Editing a nanobody against an acyl carrier protein

The target was an acyl carrier protein from Lachnospiraceae: MILDDIKEIINETFKINKEIIEMGTPLYNGGLNLNSIQLLELTVSIEEYYEKEFNPDDLTEENFSNVEKLCQLIEEKLL

The starting nanobody, numbered sequentially along its chain, was: EVQLVESGGGLVQAGGSLRLSCVASGIRPSLIDVAWYRQPPGNERDWVATIIMFFPEYADSVKGRFTVSRDNAKNTLYLQMNSLEPEDTATYYCWDGIRNIWGQGTLVTVSS

Predicted starting complex, target first:
Amino acid sequence: MILDDIKEIINETFKINKEIIEMGTPLYNGGLNLNSIQLLELTVSIEEYYEKEFNPDDLTEENFSNVEKLCQLIEEKLL
Amino acid sequence: EVQLVESGGGLVQAGGSLRLSCVASGIRPSLIDVAWYRQPPGNERDWVATIIMFFPEYADSVKGRFTVSRDNAKNTLYLQMNSLEPEDTATYYCWDGIRNIWGQGTLVTVSS
């Protein structure tokens, strides 16, 4: 369910095909290969979707390393 | 409204070190897209270093000598300056890229 939301957000924000997005897909340094500006855009899009802001301390390399980590962060902090 | 206040500037001899601070205050300050710039006497303001999310970037002239960091609990951006050279003499400004807000600056003078 969170995975489906993230696939939709990524598709709408970056026009990346949802079929290549899986739990293990890296967000940066491979996979979707997002840069720092795109990661910020993704963060803002997620916050708008769930209508809640991340604590900046949670915006870490590990939490944004792949789709699974990002889904876990969302479940723990935004839901 | 968010305000930025720089501090830590001063006179230092070449080869020395200095740490600058930029404290953000106001309603919900956050330091997600922040930078240091500097303006040498009689010159334009030049980019020094930036943090976006968790990615620091540096101007070529300061790589290996300067380190940008932040402490979110204190809403403070830091610039650690090592191996200072007379060419580093400038007023240093912090900048919030989300709000497009500048601090008032802190003067760094590096003597030979």
């Amino acid at each position: 369910m969170i995975l489906d939301d993230i696939k939709e957000i990524i598709n709408e924000t970056f026009k990346i095909n949802k079929e290549i997005i899986e739990m293990g897909t890296p967000l940066y340094n491979g996979g979707l290969n997002l840069n720092s500006i795109q990661l910020l855009e993704l963060t803002v899009s997620i916050e708008e979707y769930y209508e809640k802001e991340f604590n900046p301390d949670d915006l870490t390399e590990e939490n944004f390393s792949n789709v699974e980590k990002l889904c876990q962060l969302i479940e723990e902090k935004l839901l | 409204e968010v305000q930025l206040v720089e501090s830590g500037g001063g006179l230092v001899q070449a080869g020395g070190s200095l740490r600058l601070s930029c404290v953000a205050s106001g309603i919900r300050p956050s330091l997600i897209d922040v930078a240091w710039y500097r303006q040498p006497p009689g010159n334009e303001r030049d980019w020094v270093a930036t943090i976006i999310m968790f990615f620091p970037e540096y101007a070529d002239s300061v790589k290996g000598r300067f380190t940008v960091s932040r402490d979110n609990a204190k809403n403070t951006l830091y610039l650690q300056m090592n191996s200072l050279e007379p060419e580093d003499t400038a007023t240093y400004y912090c900048w919030d890229g989300i709000r497009n807000i500048w601090g008032q600056g802190t003067l760094v003078t590096v003597s030979s």

All structures and outcomes described here came from computation, not from measurements of binding.

The first variant changed the binder's Met53 to Lys and Phe54 to His, both in CDR2. The predicted effect was strongly negative. Met53 had rested against target Leu39, Leu40, Leu59 and Phe64, and Phe54 against an overlapping patch that included Tyr28. No reliable pose emerged, probably because polar side chains suited this greasy surface poorly.

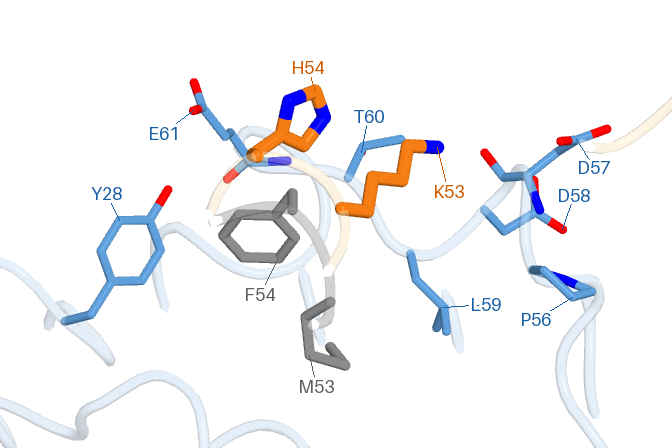
Met53 to Lys and Phe54 to His are overlaid on the earlier pose near target Tyr28 and Leu59, with old side chains gray, new ones orange and target residues blue. Here and below, any dashes link polar atoms that lie close in one sampled model; a bond that most other predictions lack is treated as absent in the text.

Ser30 to Phe in CDR1, paired with Met53 to Glu, was predicted to be very damaging. Ser30 had only grazed target Pro56, while the second edit put a charge where methionine had lain among leucines. Burying that charge was a plausible cost, but the variant could not be placed with confidence.

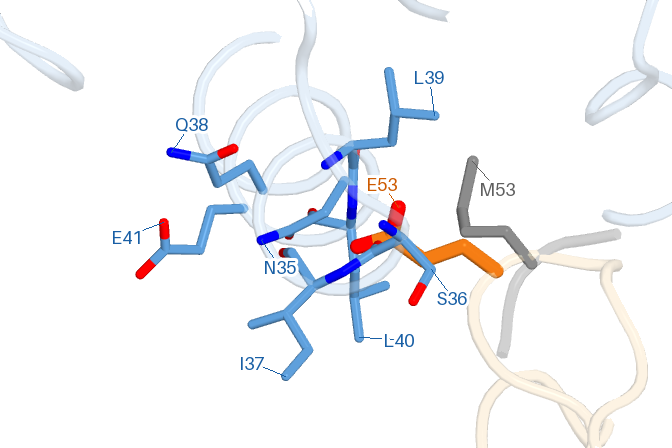
Met53 to Glu is overlaid on the earlier pose beside target Leu39 and Leu40.

Ser30 to Arg alone was expected to give a stronger binder, and it became the current lead. The long, positive side chain formed salt bridges with target Glu47 and Glu53, lay against Pro56 and hydrogen-bonded to the backbone of the target's Phe54. Binder Ile32 also gained contact with target Leu40 and Pro56.

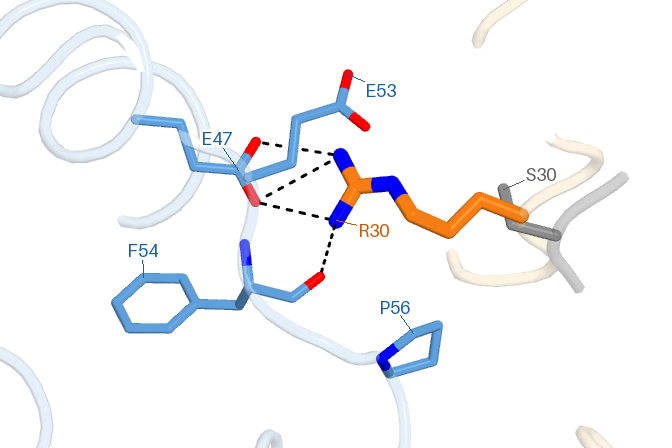
Ser30 to Arg is shown with target Glu47, Glu53, Phe54 and Pro56.

Next came Arg30 to Asp with Glu57 to Leu in CDR2, and the predicted effect was sharply negative. Binder Glu57 had merely brushed target Ser36. The pose was uncertain, but aspartate presumably replaced the salt bridges with repulsion from the target's glutamates.

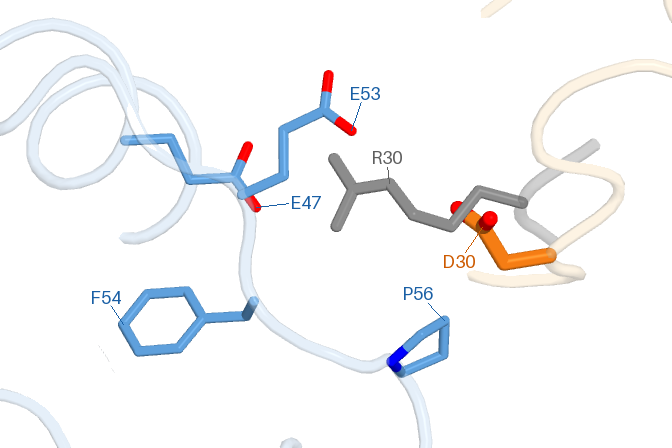
Arg30 to Asp is shown near target Glu47 and Glu53.

Arg28 to Leu in CDR1 and Ile52 to His in CDR2 were expected to make a much weaker binder. Arg28 had made little contact in the current lead. Ile52 had touched target Ser36 and Leu40, whereas histidine kept only Ser36, and binder Ile32 and Ile98 also lost Leu40. A new hydrogen bond from binder Glu57 to target Ser36 apparently could not offset the lost hydrophobic packing.

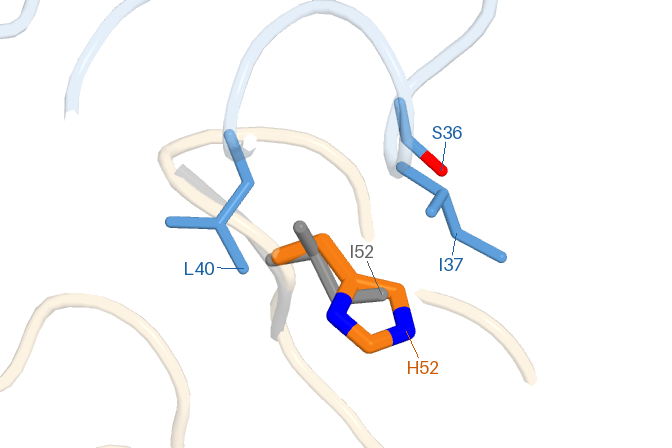
Ile52 to His appears with target Ser36, Ile37 and Leu40.

A variant combining Arg30 to Val, Ile32 to Leu, Phe54 to His and Phe55 to Leu was predicted to be severely damaging. It removed the salt-bridging arginine and both phenylalanines that had met target Tyr28. Without a dependable pose, the blame could not be divided.

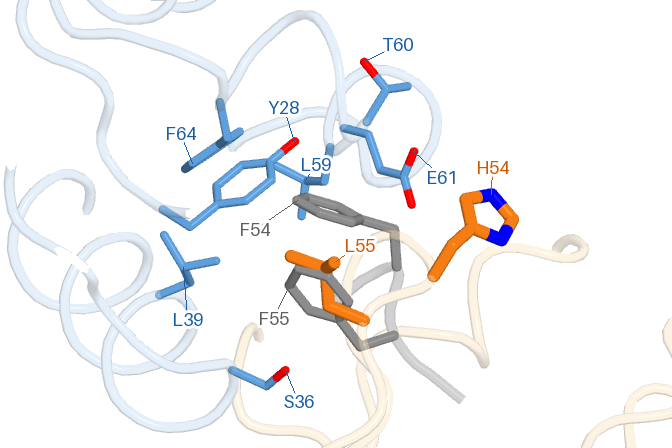
Phe54 to His and Phe55 to Leu appear near target Tyr28, Leu39 and Phe64.

For Pro29 to Val in CDR1 with Met53 to Leu, the predicted effect was positive, and both edits entered the current lead. Neither residue at position 29 engaged the target steadily. Leu53 kept target Leu39 and Leu40 but gave up Thr43, Leu59 and Phe64. The contacts did not explain the gain, though leucine has less flexibility to lose on binding than methionine.

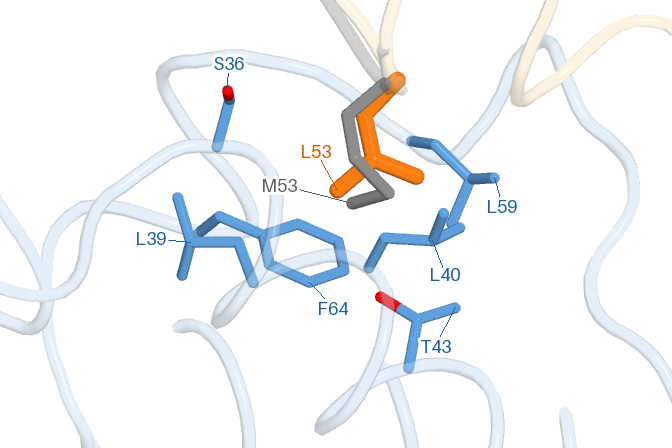
Met53 to Leu is drawn among target Leu39, Leu40, Thr43, Leu59 and Phe64.

Phe54 to Trp was predicted to be highly damaging. The larger ring met the same target residues, Tyr28, Leu59, Thr60, Glu61 and Phe64, while binder Ile32 lost target Pro56. So small a change in contacts hardly explained so large a setback.

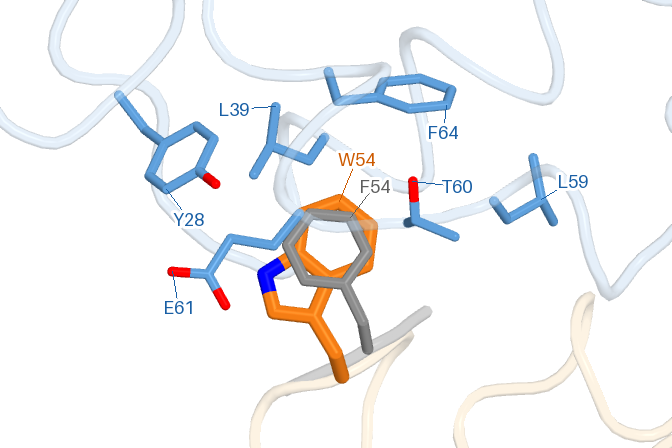
Phe54 to Trp is shown with target Tyr28, Leu59 and Phe64.

With Leu53 to Arg, a far weaker binder was expected. No trustworthy pose was found. Leucine had faced target Leu39 and Leu40, which offer a charge no partner, so this single edit supported the inference that position 53 needed a nonpolar side chain.

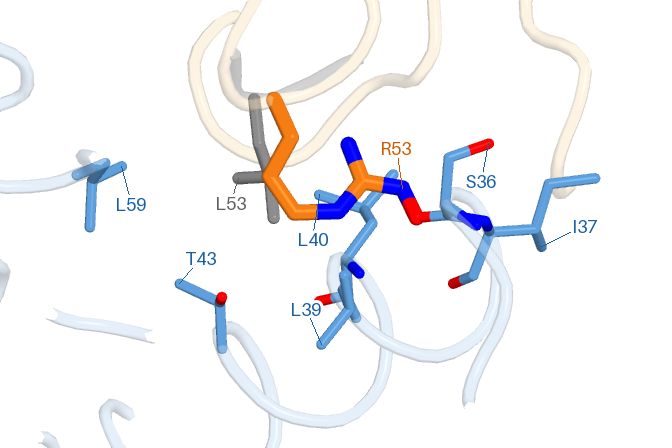
Leu53 to Arg appears beside target Leu39 and Leu40.

Arg30 to His together with Phe54 to Leu had a strongly negative predicted effect. Histidine, shorter and mostly neutral, was unlikely to preserve the salt bridges, and leucine offered less surface to the patch around target Phe64. Either could have mattered, as the binding geometry was left unresolved.

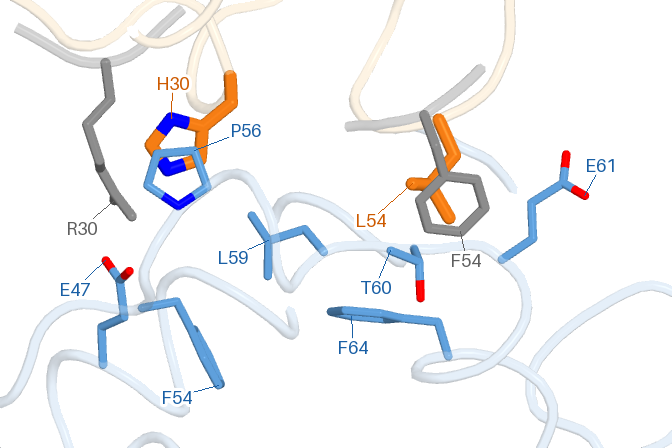
Arg30 to His and Phe54 to Leu are drawn with target Glu47, Pro56 and Phe64.

Reverting Val29 to Pro was predicted to be tolerated, with essentially no change. Neither residue held a lasting target contact, and the result pointed to Leu53 as the source of the earlier gain. The current lead kept Val29.

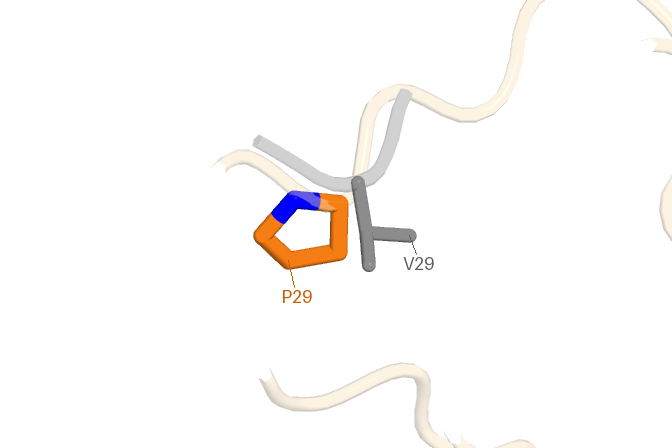
Val29 to Pro is shown with no target residue close enough to draw.

In CDR1, Ile32 to Leu and Asp33 to Tyr were predicted to be advantageous and were carried forward. Leu32 kept target Leu40 and exchanged Pro56 for Leu59. Asp33 had touched only target Leu40, but tyrosine also reached Ile37, as did binder Ile52. An aromatic ring probably suited these aliphatic residues better than a carboxylate, although neither edit was tested alone.

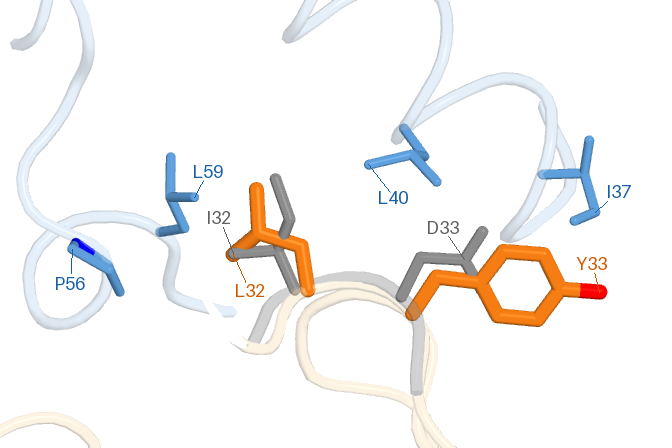
Ile32 to Leu and Asp33 to Tyr appear with target Ile37, Leu40, Pro56 and Leu59.

The next variant joined Val34 to Met in CDR1, Phe54 to Trp and Phe55 to Ile in CDR2, and Ile98 to Met in CDR3. It was expected to be a stronger binder and became the current lead. Trp54 added target Leu39 to the phenylalanine's contacts, while Ile55 released Tyr28 and Leu39 and kept Ser36. Met98 settled against target Leu40, and position 34 stayed out of steady contact. Since Trp54 alone had fared badly, a smaller neighbor may have made room for it, though other residues had changed too.

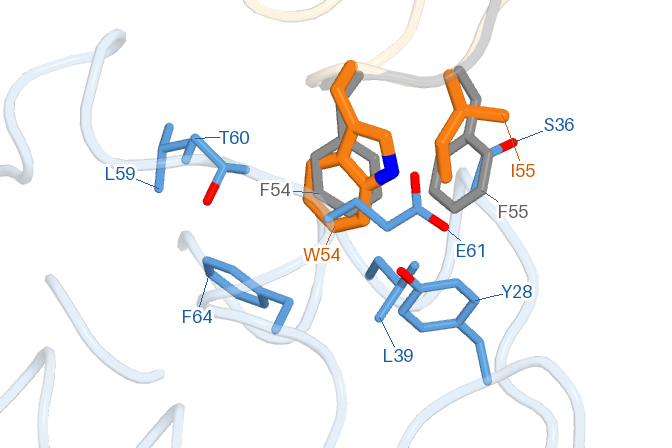
Phe54 to Trp and Phe55 to Ile are shown with target Tyr28, Ser36, Leu39 and Phe64.

Arg30 to Ser, Ile55 to Phe, Met98 to Leu and Arg99 to Lys together had a negative predicted effect. Serine lost all the arginine's contacts, a likely cost. Phe55 regained target Tyr28 and Leu39 as Trp54 lost Leu39, suggesting that the rings competed. In CDR3, Leu98 still met target Leu40, and position 99 remained unengaged.

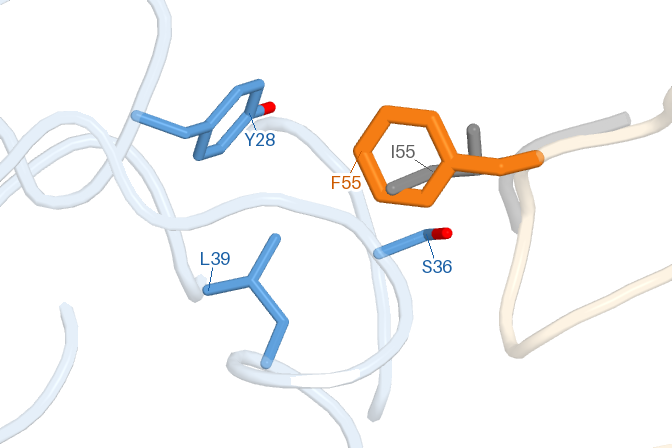
Ile55 to Phe is drawn beside target Tyr28, Ser36 and Leu39.

Leu53 to Phe was expected to yield a weaker binder. The ring kept target Leu39 and Leu40 and added Thr43, Leu59 and Phe64. Binder Leu32 gained target Pro56, but binder Ile52 lost target Leu40. Like methionine, phenylalanine touched more than leucine yet fared worse, so fit seemed to matter more than reach.

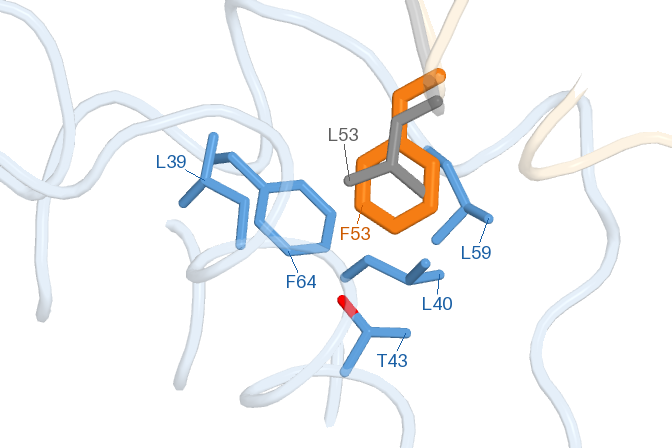
Leu53 to Phe appears among target Leu39, Leu40, Thr43, Leu59 and Phe64.

Arg30 to Met with Met98 to Asn was predicted to be very damaging. Met30 retained target Pro56 but lost the salt bridges and backbone hydrogen bond, and the short, polar Asn98 scarcely reached target Leu40. Both losses may have contributed.

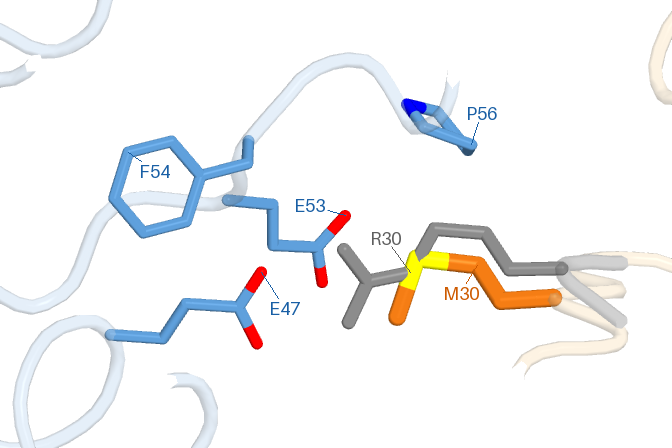
Arg30 to Met is shown with target Glu47, Glu53, Phe54 and Pro56.

Arg28 to Gly in CDR1 and Asn100 to Gly in CDR3 had a roughly neutral predicted effect. Neither position held the target steadily before or after, and the current lead stayed unchanged.

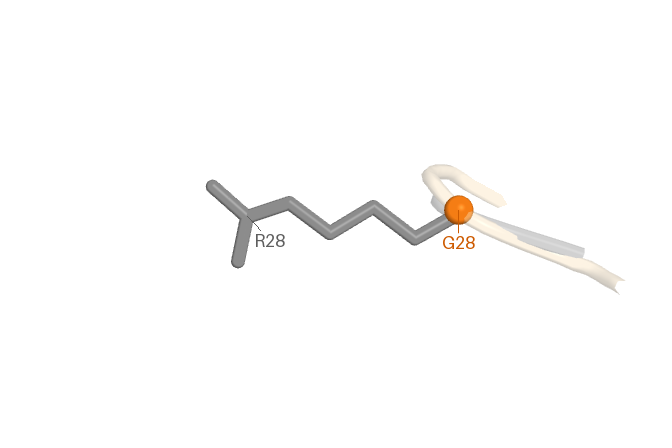
Arg28 to Gly is shown with no target residue near enough to include.

The best design overall carried Val29, Arg30, Leu32, Tyr33, Met34, Leu53, Trp54, Ile55 and Met98 in place of the starting residues. Its interface was modelled with confidence, and it was expected to be a far stronger binder than the starting nanobody.

Its sequence was: EVQLVESGGGLVQAGGSLRLSCVASGIRVRLLYMAWYRQPPGNERDWVATIILWIPEYADSVKGRFTVSRDNAKNTLYLQMNSLEPEDTATYYCWDGMRNIWGQGTLVTVSS

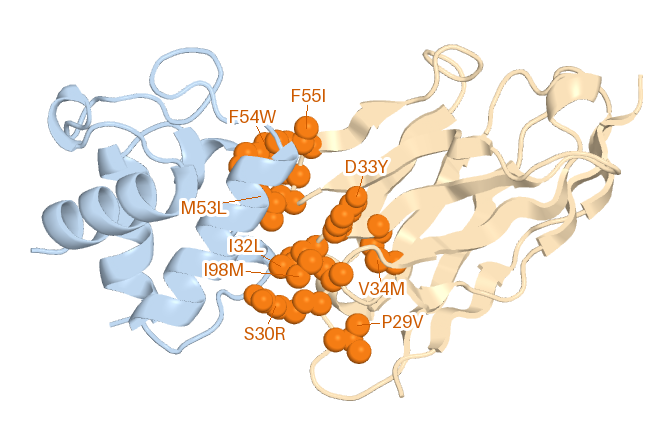
The whole final complex is shown with the target pale blue, the binder pale orange and side chains that differ from the start as orange spheres.

The predictions favored a hydrophobic binding face with a positive anchor beside it. The anchor was arginine at binder position 30, paired with target Glu47 and Glu53. Binder Leu32, Tyr33, Ile52, Leu53 and Met98 gathered around target Leu40, with leucine the best residue tried at 53. Position 54 favored a large aromatic ring against target Tyr28, Leu59 and Phe64, though tryptophan was part of a gain only alongside the smaller Ile55. Framework Asn72, never edited, hydrogen-bonded to target Asp57, while binder positions 28, 29 and 100 seemed to matter little. The predictions argued against replacing Arg30, putting charge or extra bulk at 53, and introducing polar side chains at 52 or 54, although that last warning rested only on combined edits.